Reshaping a minibinder for the toxin CcdB

The target is the toxin CcdB from Microvirga.

Target sequence: MSQFNVYAGVGRSGRLVVDLQSNILEPIATRMVAPLFLKSETKVITELTPMVSIDGRDLVVMIPLMASIPVRELQRPVGSLASYQDAIKRALDLLFLGF

Starting binder sequence: SSEEILEDAFEFKQETAALGLVWSWLGPETEEEKKARKKNKKKFKKAAEKFIEKQEKKYGKMSEKSKKLRRLFFENAASGKGFDLEKQEEILNS

Predicted complex (target, then binder):
Amino acid sequence: MSQFNVYAGVGRSGRLVVDLQSNILEPIATRMVAPLFLKSETKVITELTPMVSIDGRDLVVMIPLMASIPVRELQRPVGSLASYQDAIKRALDLLFLGF
Amino acid sequence: SSEEILEDAFEFKQETAALGLVWSWLGPETEEEKKARKKNKKKFKKAAEKFIEKQEKKYGKMSEKSKKLRRLFFENAASGKGFDLEKQEEILNS
């Protein structure tokens, strides 16, 4: 289980999510994740909702919608957004610090 | 730093777990979850103010825009109506 891994089938809606939790943090029963939406499902809010591509699909990382979920929900790894970590980290800065 | 922001996300996670928050993108809310959310509405508002206070102690004064974003985040969780991205965009662009 690694930061920026992407999981499928999460929650009752079966949503794709990206793991935002630092690998340095102690193991706990939950992880902080953000859902991935299709570009058509949502509005892009500049740097706050980074746009990414996974297997040719254009997706939006919905950082404002991050949530804590049980580790047992993260059963179907399907990829990684580590190559987008700078954009994701900037979105987190914007969300929490406002600049 | 992003590590510090993730630590704040842990604090937020603990506050949301204690309040029983349900995010609409996880799926339909059960009746039990709905009743709990309605009972905890004032606690959700209090959690937003506590989170803001903790962040200001750690990072210095937070802008009014950032405070509005934090309050909206908890308001959306407390409402059960889903996430209001239009309002979030308005605050961010103000």

Every structure and outcome here comes from computer prediction, not from an experiment.

The first variant carries F73M, in the binder's third helix, where the phenylalanine rests on target P64. It ranks about level with the starting design, so F73 stays. The methionine lies against target L95 and F96 instead. Elsewhere, binder A9 reaches target M66, while binder E33 loses its salt bridge to target R12, so gains and losses may cancel.

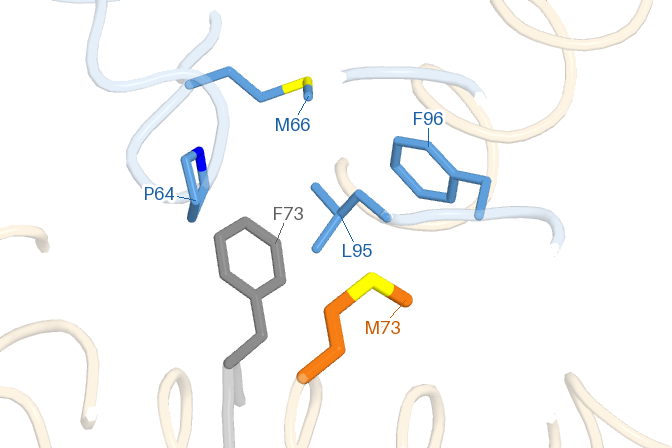
F73M, with the old side chain in gray, the new one in orange, and target P64, M66, L95 and F96 in blue. Dashes in these pictures mark polar contacts in a single prediction; a bond that most other predictions lack is treated as absent in the text.

P28D changes a binder loop proline that touches target R12 and hydrogen bonds to it through the backbone. The mutation is predicted to destabilize the complex and is dropped. The variant has no reliable modelled pose, so contacts cannot explain the result. Proline restricts the backbone, and it may be needed to hold the loop in shape.

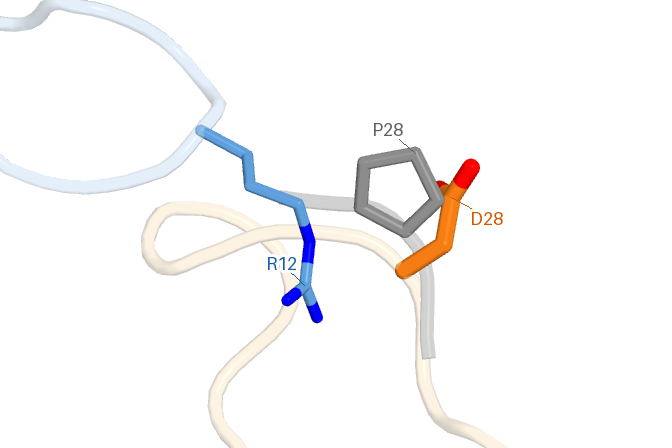
P28D beside target R12.

In the same binder loop, L26S replaces a leucine whose backbone hydrogen bonds to the backbone of target R12 and S13. The ranking hardly moves, and L26 remains. Serine makes the same bonds, which suggests that the main chain matters more here than the side chain.

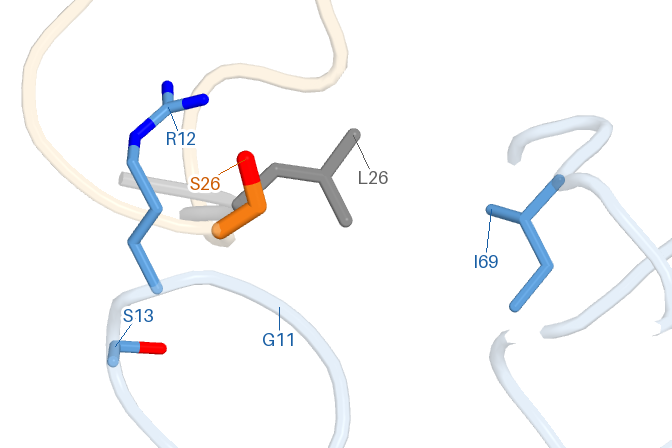
L26S with target G11, R12, S13 and I69.

P28Q puts glutamine in place of the binder proline that meets target R12. This variant ranks lower than the starting design and is set aside. Its pose is too uncertain for contacts to be read. Since a neutral and an acidic replacement both fall short, losing the rigid proline is a likelier cause than charge.

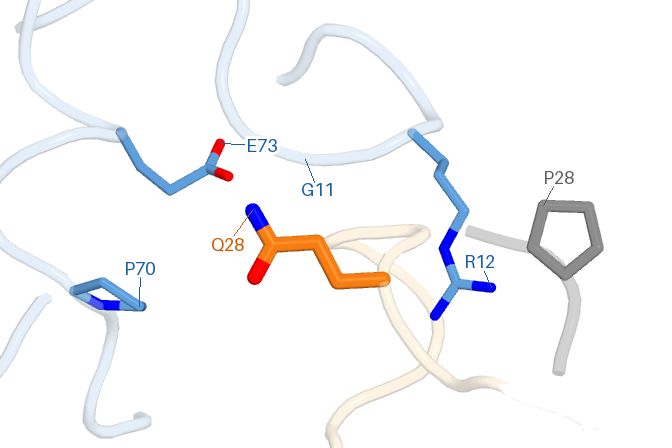
P28Q laid onto the earlier design's pose, with target G11, R12, P70 and E73.

In the binder's fourth helix, Q88Y replaces a glutamine lying against target I45 and L48. The modelled interaction gets stronger, making this the best design so far. The tyrosine touches target L48 and L95, and binder S66 now also rests on target L97. A broad aromatic ring probably covers this leucine-rich surface better than a polar amide does.

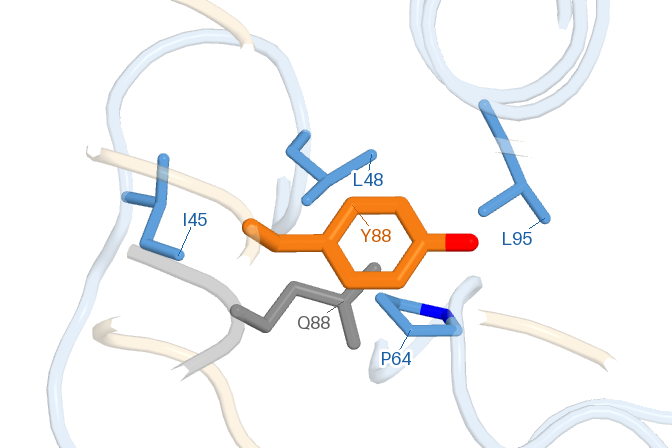
Q88Y among target I45, L48, P64 and L95.

With Y88 in place, Q14M alters a glutamine in the binder's first helix that hydrogen bonds to target Q21. The predicted stability of the complex is much the same, so Q14 is retained. Methionine finds no lasting partner on the target. The lost bond may be worth little, or new contacts elsewhere, such as binder E86 with target K43, may make up for it.

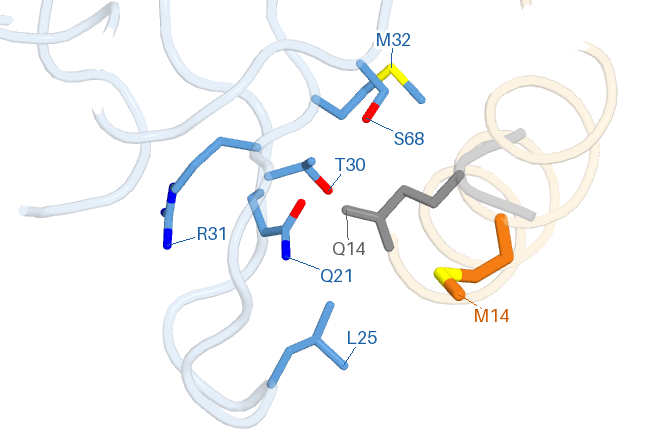
Q14M with target Q21, L25, T30, R31, M32 and S68.

F83A removes the ring from a binder loop residue that sits against target P64 and L65. This mutation is predicted to stabilize the complex and is carried forward with Q88Y. Alanine still touches target L65, and no new contact accounts for the gain. One possibility is that the ring crowds this spot and a methyl group lets the loop settle more comfortably.

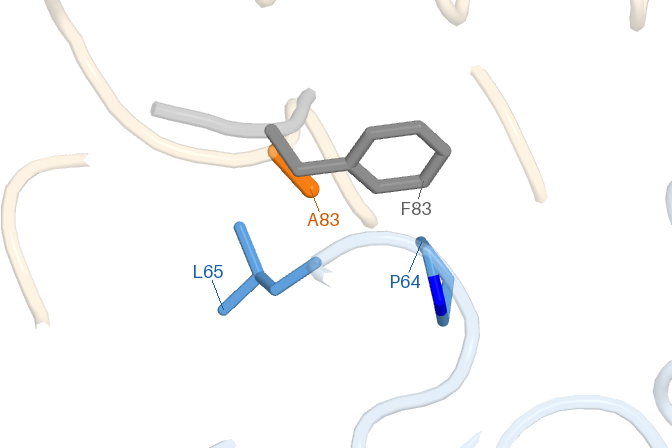
F83A next to target P64 and L65.

E86Y, in the binder's fourth helix, replaces a glutamate in contact with target K43. The variant ranks alongside the best design so far and is not adopted. Tyrosine leans on the same lysine, apparently offering it no more than glutamate does.

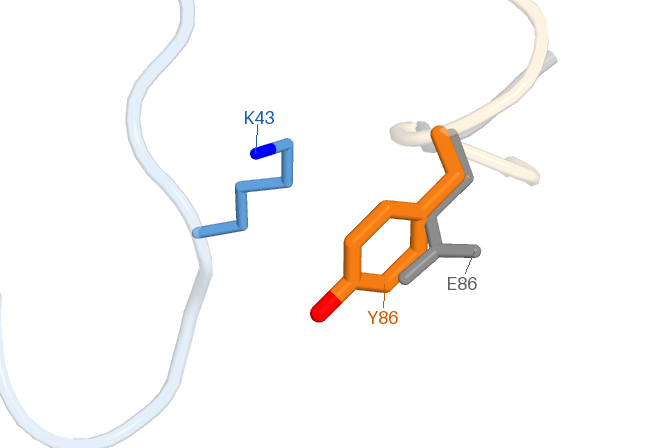
E86Y beside target K43.

One turn along that helix, E89Y changes a binder glutamate that forms a salt bridge with target K43 and touches target I45. The modelled interaction is essentially unchanged, and E89 stays. Tyrosine keeps the I45 contact, while binder E86 takes over the salt bridge. That handover may be why losing the charge costs so little.

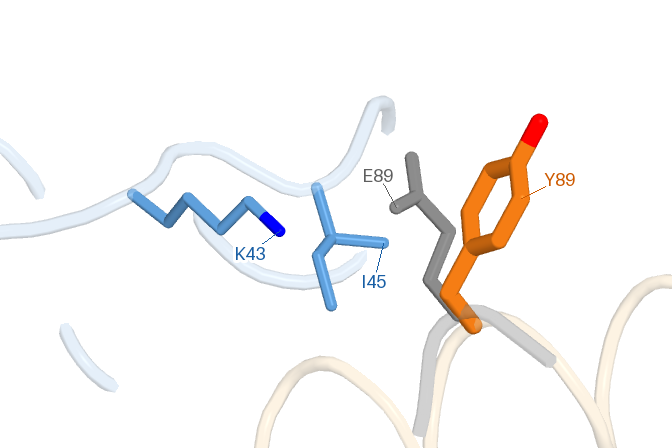
E89Y with target K43 and I45.

W23P swaps out a binder loop tryptophan that lies against target L65 and A67 and hydrogen bonds to the backbone of target L65 and M66. The variant ranks higher and becomes the best design so far. Proline keeps only the A67 contact, but binder F73 gains target F96 and binder L85 gains target P64. A stiffer, less bulky loop may help the rest of the binder seat itself, outweighing what the tryptophan provides.

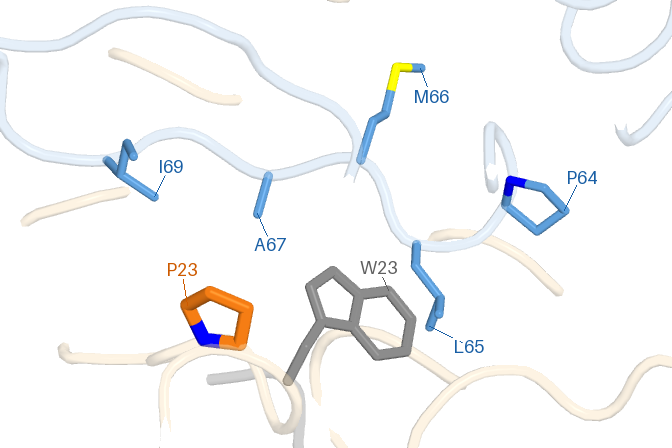
W23P near target P64, L65, M66, A67 and I69.

F10Y adds a hydroxyl to a ring in the binder's first helix that nestles among target L20, Q21, M32 and M66. This makes no clear difference to the ranking, so F10 is kept. Tyrosine touches target Q21, I28, T30 and M32 and hydrogen bonds to both the side chain and backbone of T30. It gives up target L20 and M66, so the polar bonds may only repay lost hydrophobic packing.

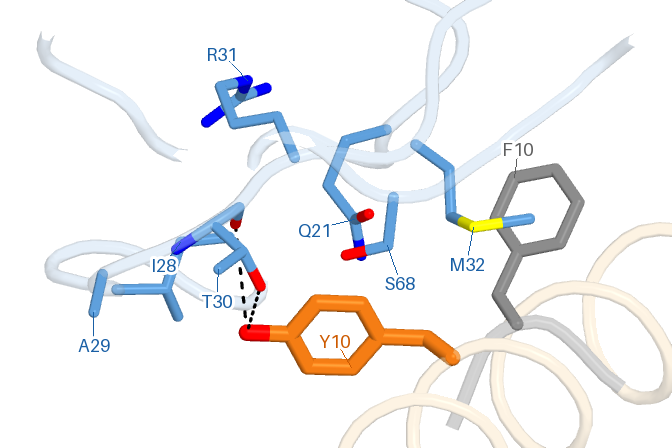
F10Y with target Q21, I28, A29, T30, R31, M32 and S68.

A83I enlarges the binder alanine that, in the best design so far, touches target P64 and L65. The modelled interaction gets weaker, and alanine stays. Isoleucine reaches the same residues, but binder L85 loses target P64 and binder E89 no longer lies against target K43. With alanine ahead of both phenylalanine and isoleucine, the likely lesson is that bulk here hinders the fit of the surrounding binder.

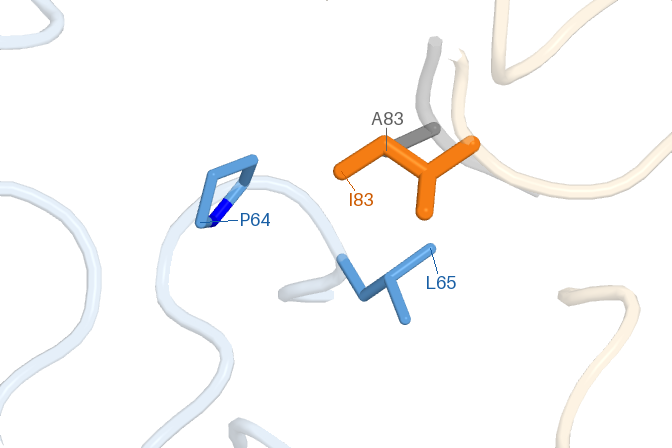
A83I next to target P64 and L65.

Back in the binder's first helix, K13L replaces a lysine resting on target M32. The complex is predicted to be more stable, and the mutation joins those already kept. Leucine touches the same methionine, which binder Q14 now contacts too. Binder S2 and I5 reach target L97 and F99 respectively, though binder Y88 loses target L95. An uncharged, helix-friendly side chain probably suits the greasy methionine better and may adjust how the whole helix lies.

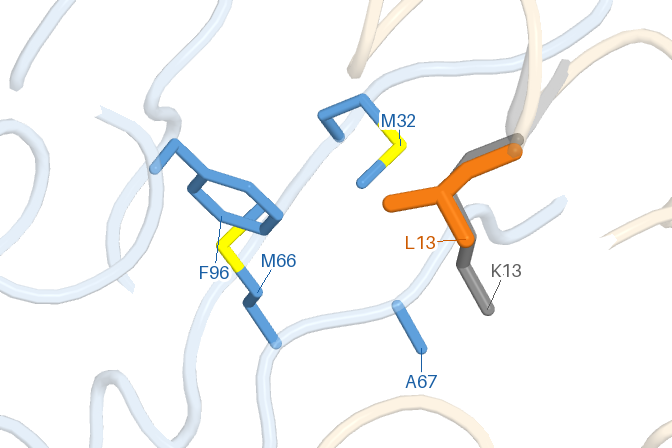
K13L among target M32, M66, A67 and F96.

E86Q removes the charge from binder E86, which at this stage has no consistent contact with the target. The ranking holds steady, and the mutation is left out. Glutamine only grazes target K43. Together with the tyrosine variant, this suggests a tolerant position at the rim of the interface.

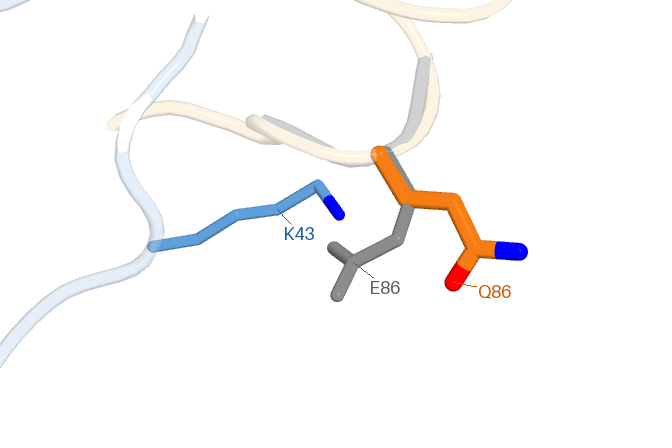
E86Q beside target K43.

F10I puts a branched aliphatic side chain in place of the binder ring that now contacts target L20, Q21, M32, M66 and L92. It is predicted to destabilize the complex, so F10 remains. Isoleucine reaches only M32, and binder Q14 loses its own contact with that residue. Because tyrosine is tolerated here, the site seems to call for the reach and flat face of an aromatic ring.

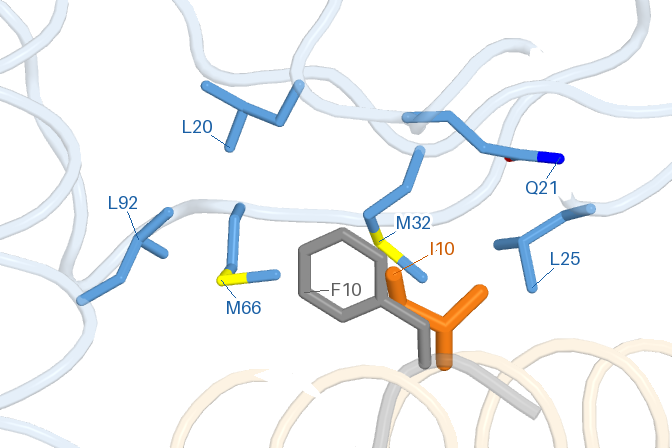
F10I with target L20, Q21, L25, M32, M66 and L92.

Y88V shortens the binder residue that now spans target L48 and P64. The variant ranks far lower than the best design so far and is discarded. Valine touches only target I45, and although binder L13 gains target F96, binder I5, Q55 and Y59 all lose target F99. Valine is probably too short to fill the tyrosine's place, and the distant losses hint at a wider shift in fit. Tyrosine also outranks glutamine, so both size and a nonpolar face appear to count.

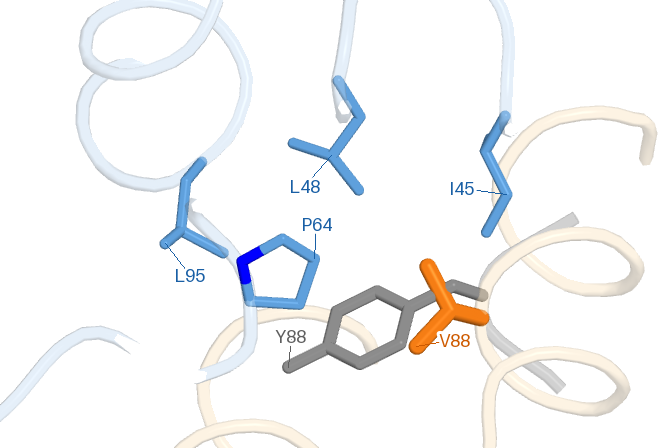
Y88V among target I45, L48, P64 and L95.

The best design overall combines K13L, W23P, F83A and Q88Y. It ranks far higher than the starting design, and its interface is predicted with confidence.

Final binder sequence: SSEEILEDAFEFLQETAALGLVPSWLGPETEEEKKARKKNKKKFKKAAEKFIEKQEKKYGKMSEKSKKLRRLFFENAASGKGADLEKYEEILNS

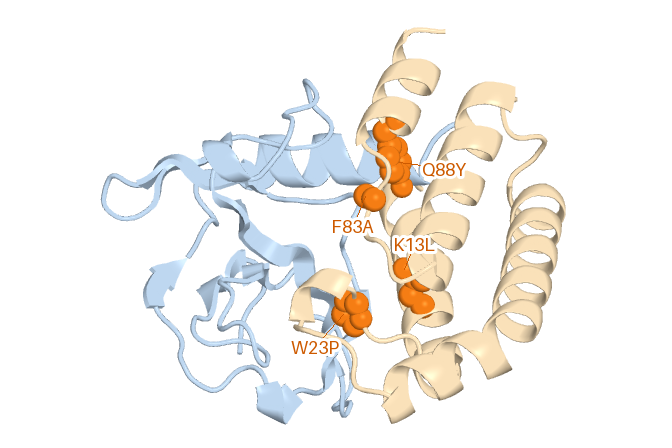
The whole final complex, with the target in pale blue, the binder in pale orange, and the side chains changed by K13L, W23P, F83A and Q88Y as orange spheres.

Against this target, the predictions favor aromatic side chains at two binder positions: tyrosine at 88, over target L48 and P64, and phenylalanine or tyrosine at 10, beside target Q21 and M32. They prefer leucine to lysine at binder position 13, also on target M32. In the binder's loops they favor proline at 23 and 28, by target A67 and R12, and a small alanine at 83, against target P64 and L65. Binder W25 also fills a broad patch that includes target V17, P35 and F37 in the model, although no variant tests it.

Binder positions 14, 26, 73, 86 and 89 accept the replacements tried with no clear predicted gain or loss. The changes to avoid, going by the predictions, are trading the ring at binder position 10 or 88 for a smaller branched side chain, adding bulk at 83, and replacing P28 with a flexible polar residue.